# Antibody substitutions at the interface with a DUF4304 protein

The target was a bacterial DUF4304 domain-containing protein.

Target sequence: MQTNSMLELARETRKKIRGVFRERVDTIAGYDFVDEPNHQMFKLNFAAYNYSWVQFNYENDFFEIYVFFNSDEGLLLSKENSRYSEISDWDSYLKEIMTKIESHIPEKYLKAKGWR

Starting antibody Fv, numbered sequentially along each chain: VH: QVQLLESGGKLVKPGGSLRLSCAASGFLFKLYSFIWIRQAPGKGLEWISYISDFRGSTIYADSLMGRFTISRDNAKNSLYLQMNSLRTEDTAVYYCAREGIVGWDDLFASTVLGHWGQGTLVTVSS VL: DIVMTQSPLSLPVTPGEPASISCRSSQSLQFSDFGNYLEWYLQKPGQSPQLLIYLASNRFSGVPDRFSGSGSGTDFTLKISRVEAEDAGVYYCMQPLSTRRTFGGGTKVEIK

This is the structural model for those sequences.
Amino acid sequence: MQTNSMLELARETRKKIRGVFRERVDTIAGYDFVDEPNHQMFKLNFAAYNYSWVQFNYENDFFEIYVFFNSDEGLLLSKENSRYSEISDWDSYLKEIMTKIESHIPEKYLKAKGWR
Amino acid sequence: QVQLLESGGKLVKPGGSLRLSCAASGFLFKLYSFIWIRQAPGKGLEWISYISDFRGSTIYADSLMGRFTISRDNAKNSLYLQMNSLRTEDTAVYYCAREGIVGWDDLFASTVLGHWGQGTLVTVSS
Amino acid sequence: DIVMTQSPLSLPVTPGEPASISCRSSQSLQFSDFGNYLEWYLQKPGQSPQLLIYLASNRFSGVPDRFSGSGSGTDFTLKISRVEAEDAGVYYCMQPLSTRRTFGGGTKVEIK
């Protein structure tokens, strides 16, 4: 099996997301893998709470986490210019992200689906 | 509805310069990577350049020999191709295309070119 | 760059008959255990290319089931079970395994 460092990092990141979101996420898809000199990239997409569409972008140690409201509107949940290698506690970081995601979901929906 | 519209193609002399534009609408532009592809008259498709969405990393076909520059302006939902030192073999219809995601499994999906512009014709002739 | 070689260059077909187009890559298009990164595109006369098949064998949304893709590694095939007049155009294979995408030379399908 040929080693792919972006595939491995994406798998690690997926595990971190699942470890925090647990039943709040189902499928986490990865795409746009690039593992070339001076260009290392991957993306992860998933639905949180069966409601919010979330994209985790990684490129050259930078990352961002975006939530979509529709095909034209989204919100950056991560701090600009965040570096993957500088996060020492991904569990705490992702719990804060999860809280931000939840705060943009109507209370009615959360109750109806049993998240409240 | 996703829309991509190329513009700026025209007749230019060898050695000249030209900038092509690709105006995008119907999606959150900053979250997508883009590709320029060209097609000489009566010939096949040739990928020529790529720009990533997040950090704007660029890659070019070796055949361009450093003469073209891809760029994007997320505030204007626009993709550009700056073409310098044009040659007659650069005569082609130029397409912009958006990368899309298809197919799901538990971890990985594939990317495709599901949305193409209509193309803009560049003619390089004396 | 990954070289993509198509055959035949031209394929005249009688309506209702099958058609088969071959594509060969200079290196394996297998990505991990997820499949082969090979796509098929159709460019109808006067139009932009449109996606038909992704991951070697999956039909894109809206593509009729008379189109099928197969193959693995370096050898791939697009089949049209019963060619219709609207299927005329140039068919291209393309590999998205590398960011440096490359297309095959094209196969012109003509309806007799």
């Amino acid at each position: 099996m040929q080693t792919n460092s972006m595939l491995e990092l994406a798998r690690e990141t997926r595990k971190k997301i699942r470890g925090v979101f647990r039943e709040r996420v189902d499928t986490i898809a990865g795409y746009d893998f690039v593992d070339e000199p001076n260009h290392q990239m991957f993306k992860l997409n998933f639905a949180a709470y069966n409601y919010s569409w979330v994209q985790f972008n990684y490129e050259n140690d930078f990352f961002e986490i975006y939530v979509f409201f529709n095909s034209d509107e989204g919100l950056l949940l991560s701090k600009e210019n965040s570096r993957y290698s500088e996060i020492s506690d991904w569990d705490s970081y992702l719990k804060e992200i999860m809280t931000k995601i939840e705060s943009h979901i109507p209370e009615k929906y959360l109750k109806a689906k049993g998240w409240r | 509805q996703v829309q991509l519209l190329e513009s700026g193609g025209k007749l230019v002399k060898p050695g000249g310069s030209l900038r092509l534009s690709c105006a995008a609408s119907g999606f959150l532009f900053k979250l997508y990577s883009f590709i320029w592809i060209r097609q000489a008259p009566g010939k096949g498709l040739e990928w020529i350049s790529y720009i990533s969405d997040f950090r704007g990393s660029t890659i070019y076909a070796d055949s361009l020999m450093g003469r073209f520059t891809i760029s994007r302006d997320n505030a204007k939902n626009s993709l550009y191709l700056q073409m310098n030192s044009l040659r007659t073999e650069d005569t082609a219809v130029y397409y912009c295309a958006r990368e899309g995601i298809v197919g799901w499994d538990d971890l990985f999906a594939s990317t495709v070119l599901g949305h193409w512009g209509q193309g803009t014709l560049v003619t390089v002739s004396s | 760059d990954i070289v993509m070689t198509q055959s035949p260059l031209s394929l005249p077909v009688t309506p209702g008959e099958p058609a088969s187009i071959s594509c060969r890559s200079s290196q394996s298009l297998q990505f991990s255990d997820f499949g082969n990164y090979l796509e098929w595109y159709l460019q109808k006369p006067g139009q932009s290319p449109q996606l038909l098949i992704y991951l070697a064998s999956n039909r894109f949304s809206g593509v009729p089931d008379r189109f099928s893709g197969s193959g693995s590694g370096t050898d791939f095939t697009l089949k049209i079970s019963r060619v219709e007049a609207e299927d005329a155009g140039v068919y291209y294979c393309m590999q998205p395994l590398s960011t440096r995408r490359t297309f095959g030379g094209g196969t012109k399908v003509e309806i007799k």

Every structure and binding outcome described here came from computation, not experiment.

## The VH CDR1 loop and the CDR3 loops

Mutant 1 carried VH S33→N, and predicted binding moved upward. In CDR1, the serine had only grazed target D32 and K43, whereas asparagine formed a hydrogen bond with D32. The longer polar side chain probably filled the gap to this charged patch better. Although VH F108 lost its contact with target G30, the mutant became the reference, the design on which further substitutions were made and judged.

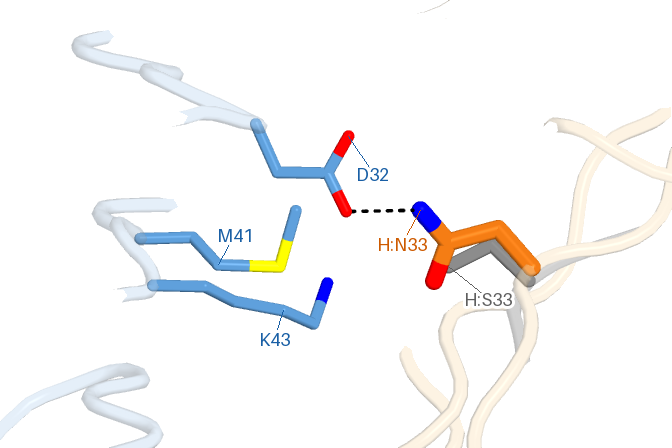
VH S33→N beside target D32, M41 and K43, with the old side chain gray, the new one orange and target residues blue. Each close-up shows one of several predicted models, with close polar atoms joined by dashes; the description keeps to bonds found in a majority of the models.

Mutant 2, VH L28→T, seemed in the model to bind less strongly than the reference. This CDR1 leucine had rested against target F68, but threonine only brushed E73, suggesting that a short, branched side chain reached too little of the surface. VH W104 and D106 also lost contacts, and leucine was kept.

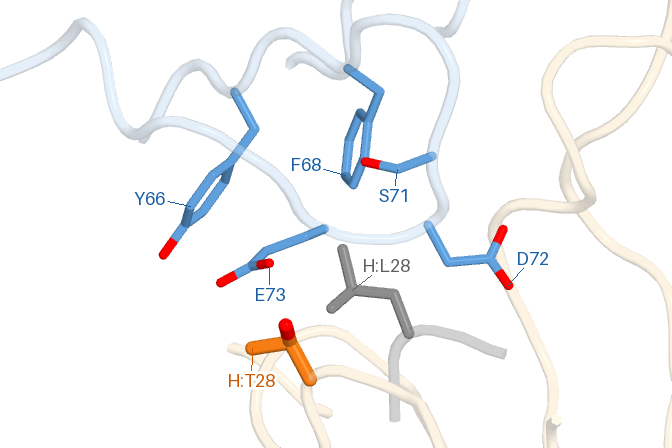
VH L28→T near target F68, S71, D72 and E73.

Mutant 3 combined VH L107→F with VL S98→R and was a predicted improvement, becoming the reference. The leucine had lain against target R11, with backbone hydrogen bonds to I28 and G30. Phenylalanine kept the G30 bond and spread across target G30, F33 and the helical residues L7, A10, R11 and R14, though VH W104 and D106 lost contacts. In VL CDR3, arginine scarcely met target E36, like the serine before it. The ring's broader packing was the likelier cause, but neither substitution was tested alone.

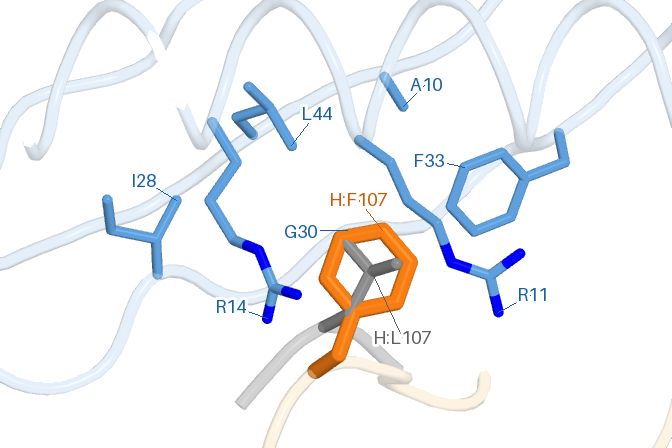
VH L107→F among target A10, R11, R14, G30 and F33.

Mutant 4 introduced VL T99→L, and predicted binding moved in neither direction. This CDR3 residue kept its backbone hydrogen bond to target E36 but traded its side-chain bond for packing against V34, E36 and H39. Meanwhile, VH Y50 and S57 lost contact with target H39. Gains and losses apparently balanced, and threonine stayed.

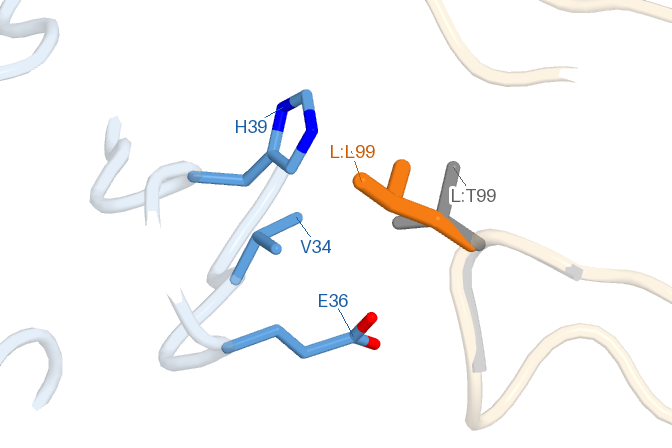
VL T99→L beside target V34, E36 and H39.

## The VH CDR2 loop and its neighbors

Mutant 5, VH F54→Y, appeared in the model to bind about as strongly as the reference. The CDR2 phenylalanine had covered target strand residues N57, Y58, E59, F62, F63 and E64. Tyrosine retained all but Y58 and added a hydrogen bond to the F63 backbone. Either ring seemed to suit this surface, and phenylalanine was retained.

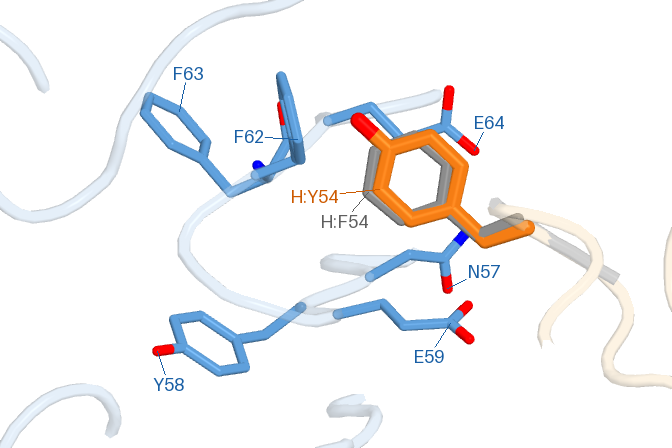
VH F54→Y against target N57, Y58, E59, F62, F63 and E64.

Mutant 6 paired VL F31→N with VL T99→F and was a step backward in predicted binding. In CDR1, VL F31 had leaned on target F33, whereas asparagine found no lasting partner. At VL 99, hydrogen bonds to target E36 gave way to packing against D32 and V34. VH S52 also lost its bond to target E59. Either substitution could have been responsible, and neither was kept.

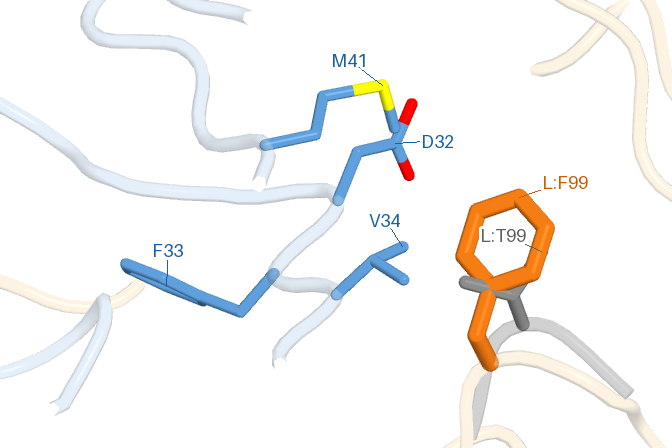
VL T99→F near target D32, F33 and V34, with the old binder superimposed on the new pose.

Mutant 7 carried VH S52→K and VH R55→K in CDR2, and predicted binding fell sharply. VH K55 preserved arginine's contacts with target E59, F62 and N81. VH K52 replaced serine's hydrogen bond to target E59 with a salt bridge and reached M41 and N57, but lay near the positively charged K43. Repulsion or crowding may have outweighed these gains, since VH Y50, F54 and S57 all lost contacts. The two effects could not be separated, and the pair was discarded.

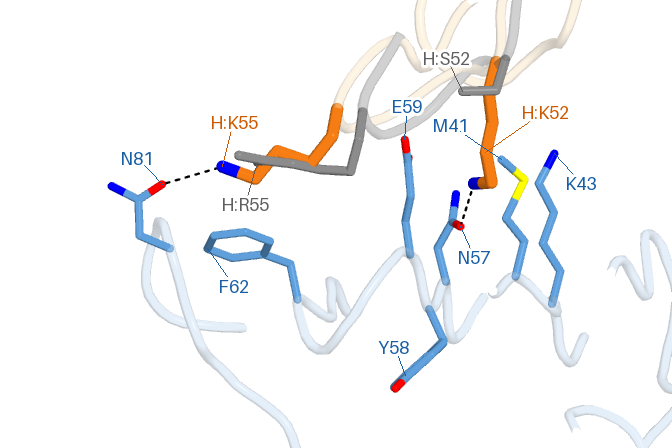
VH S52→K and R55→K among target K43, N57, E59, F62 and N81.

Mutant 8, with VH Y50→N and VH I101→K, was predicted to bind about as well as the reference and was not adopted. Asparagine gave up the CDR2 tyrosine's contact with target H39, while lysine in CDR3 lay against target Y31 as isoleucine had. Its hydrocarbon stem presumably offered similar packing, and the lost contact appeared dispensable in this pairing.

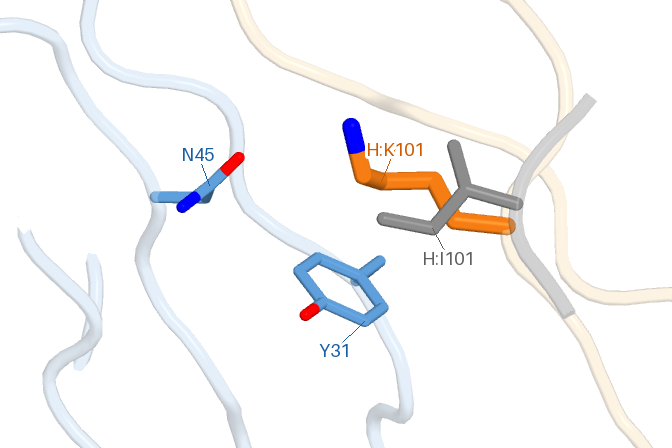
VH I101→K beside target Y31 and N45.

## Around the target helix

Mutant 9 combined VH I101→T with VH F107→W and was neither a gain nor a loss in predicted binding. Threonine still met target Y31. Tryptophan held the backbone bond to target G30 and lay against L7, R11, R14 and F33, without the earlier packing against A10 and G30. The larger ring seemed tolerated in CDR3, but the reference stood.

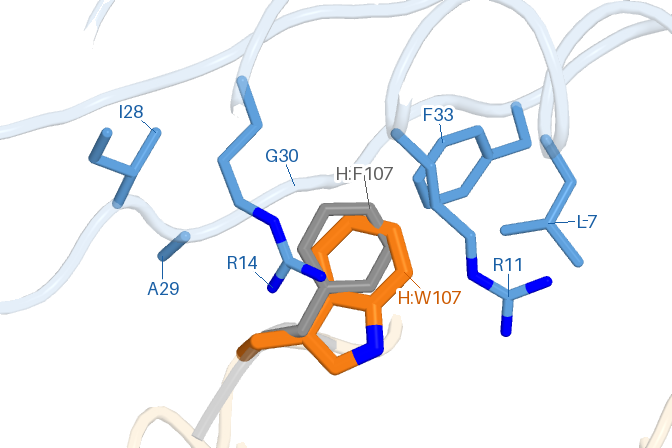
VH F107→W among target L7, R11, R14, G30 and F33.

Mutant 10 introduced VL F34→L, and predicted binding stayed level. Both CDR1 side chains rested on target L7, suggesting that this hydrophobic contact did not require a ring. A new salt bridge between VL D33 and target R11 brought no net benefit, and phenylalanine remained.

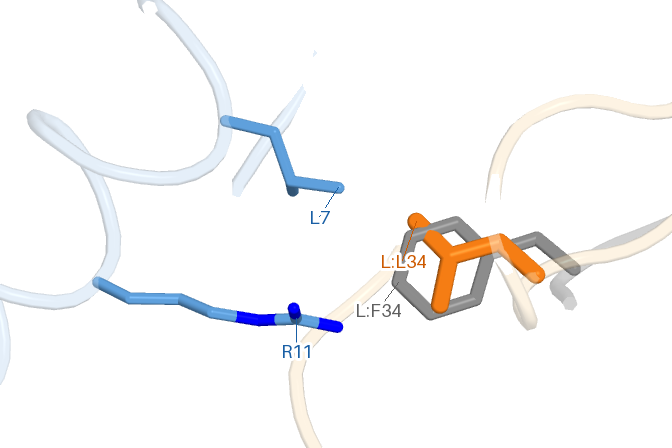
VL F34→L beside target L7 and R11.

## The patch around target E59

Mutant 11, VH R55→S, seemed in the model to bind far less strongly than the reference. The CDR2 arginine had stretched along target E59 and F62, hydrogen bonding to N81 and, through its backbone, to E59. Serine packed and bonded only with E59. It was probably too short to span the patch, and arginine was kept.

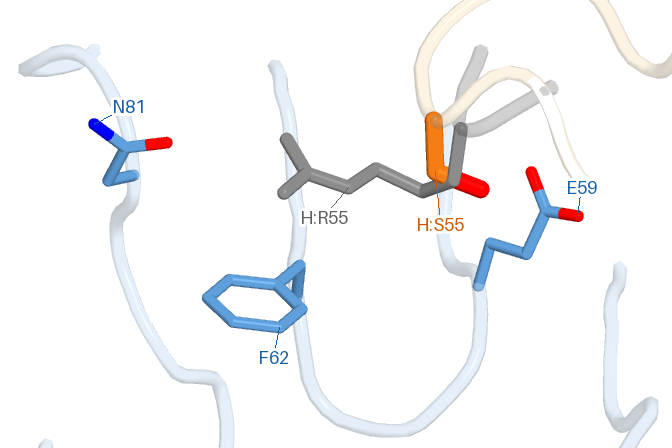
VH R55→S beside target E59, F62 and N81.

Mutant 12 joined VH S52→T to VH R55→S and was a large step backward in predicted binding. Threonine preserved the hydrogen bond to target E59 and added packing against M41 and E59, but VH S55 again missed target F62 and N81. Neighboring CDR2 residues also lost contact with target H39 and Y58. The extra packing apparently could not make up for the arginine, and both substitutions were dropped.

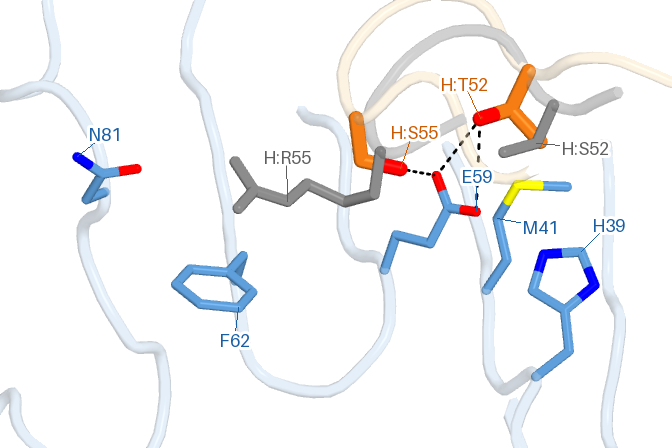
VH S52→T and R55→S among target H39, M41, E59, F62 and N81.

## The CDR1 loops and VH CDR3

Mutant 13 carried VH L28→H, and predicted binding held steady. Histidine exchanged leucine's contact with target F68 for packing against loop residues S71 and D72 and a hydrogen bond to the S71 backbone. Unlike threonine, it found new partners, which may explain why it was tolerated. The reference was unchanged.

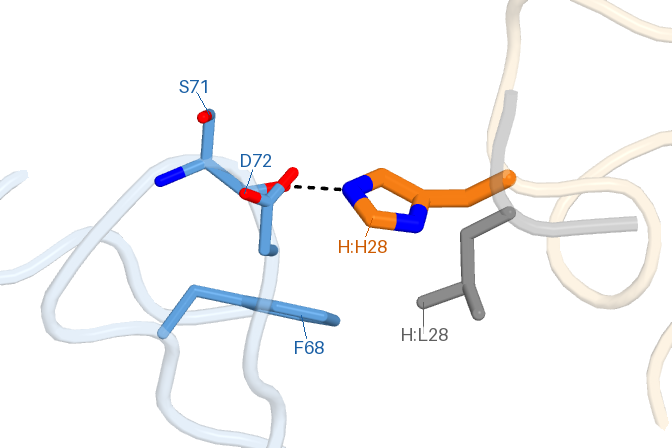
VH L28→H near target F68, S71 and D72.

Mutant 14, VL S32→L, was predicted to bind less strongly than the reference and was set aside. The CDR1 serine had skimmed target L7, and leucine made only glancing contact with Q2, N4 and L7. VL Q30 gained a backbone hydrogen bond to target Q2. These contacts did not explain the decline.

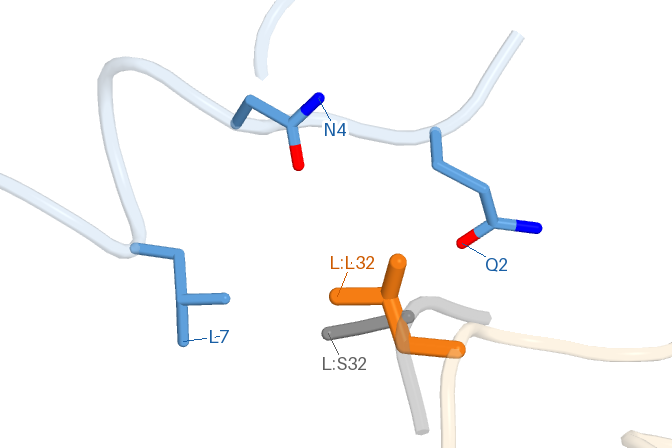
VL S32→L near target Q2, N4 and L7.

Mutant 15, VH N33→Q, brought neither gain nor loss in predicted binding. Glutamine lost the hydrogen bond to target D32 and sat loosely against D32, M41 and K43, while small packing changes occurred elsewhere. That bond alone therefore seemed insufficient to explain asparagine's advantage over serine. Asparagine was retained.

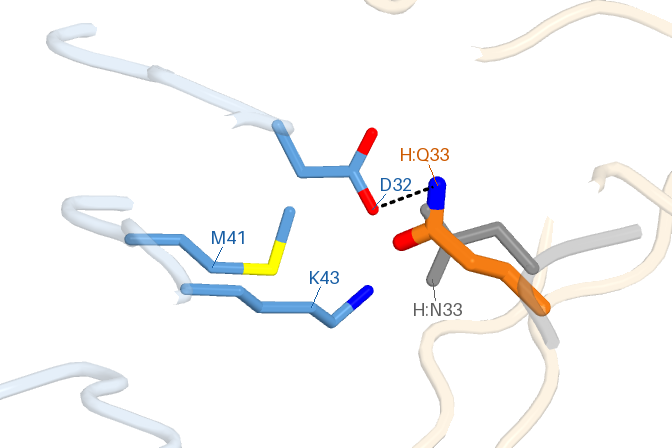
VH N33→Q beside target D32, M41 and K43.

Mutant 16 introduced VH L31→F, and predicted binding rose. The CDR1 leucine had engaged only target F68, whereas phenylalanine met both Y66 and F68. Nearby, VH L28 gained contact with target D72. A broad ring probably covered the two aromatic strand residues more fully, and this mutant became the reference.

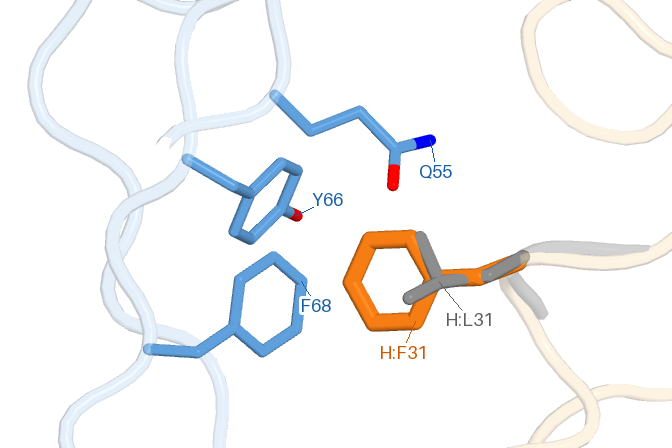
VH L31→F beside target Q55, Y66 and F68.

Mutant 17, VH A109→W, appeared in the model to bind about as strongly as the reference. Tryptophan kept alanine's backbone hydrogen bond to target G30 and added packing against A29, Y31 and N45. However, VH W104 lost contact with target A29 and W53, and VH K30 lost its salt bridge to target E64. The two CDR3 tryptophans may have competed for space, and alanine stayed.

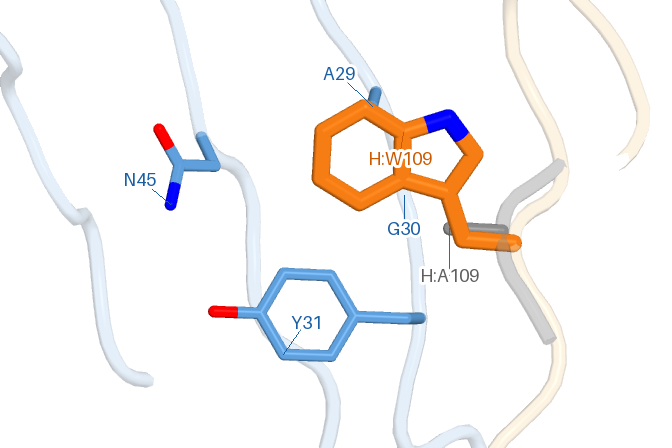
VH A109→W among target A29, G30, Y31 and N45.

## The whole interface

The best design was mutant 16, carrying VH L31→F, VH S33→N, VH L107→F and VL S98→R. It was predicted to bind far better than the starting antibody, and its interface was modelled with confidence.

Final sequence: VH: QVQLLESGGKLVKPGGSLRLSCAASGFLFKFYNFIWIRQAPGKGLEWISYISDFRGSTIYADSLMGRFTISRDNAKNSLYLQMNSLRTEDTAVYYCAREGIVGWDDFFASTVLGHWGQGTLVTVSS VL: DIVMTQSPLSLPVTPGEPASISCRSSQSLQFSDFGNYLEWYLQKPGQSPQLLIYLASNRFSGVPDRFSGSGSGTDFTLKISRVEAEDAGVYYCMQPLRTRRTFGGGTKVEIK

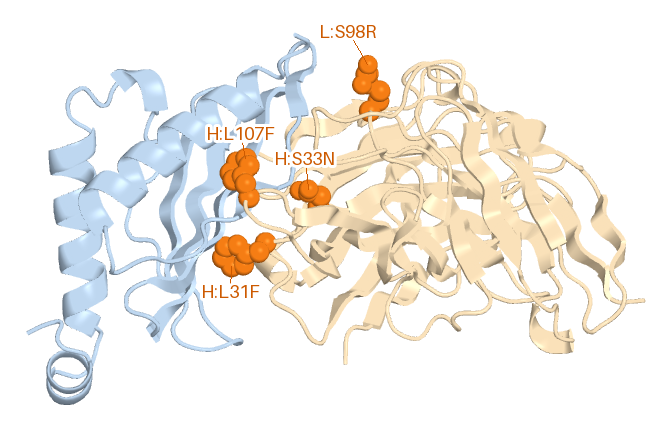
The final complex, with the target pale blue, the antibody pale orange and the substituted side chains shown as orange spheres.

The predictions favored aromatic side chains on three patches: VH 31 against target Y66 and F68, VH 54 across the strands around target E59 and F62, and probably VH 107 between the target helix and F33. Backbone hydrogen bonds from VH 107 and 109 tied CDR3 to target G30.

Among polar positions, they favored an amide at VH 33 near target D32, and a long arginine at VH 55 reaching target E59, F62 and N81. The best design also retained hydrogen bonds from VH S52 and S57 to target E59, and salt bridges from VH K30 and D53 to target E64 and K43, respectively.

The predictions argued against serine at VH 55, threonine at VH 28 and leucine at VL 32. They also disfavored lysines at VH 52 and 55 together, and asparagine at VL 31 combined with phenylalanine at VL 99. Added contacts often brought no predicted gain when neighboring residues lost theirs.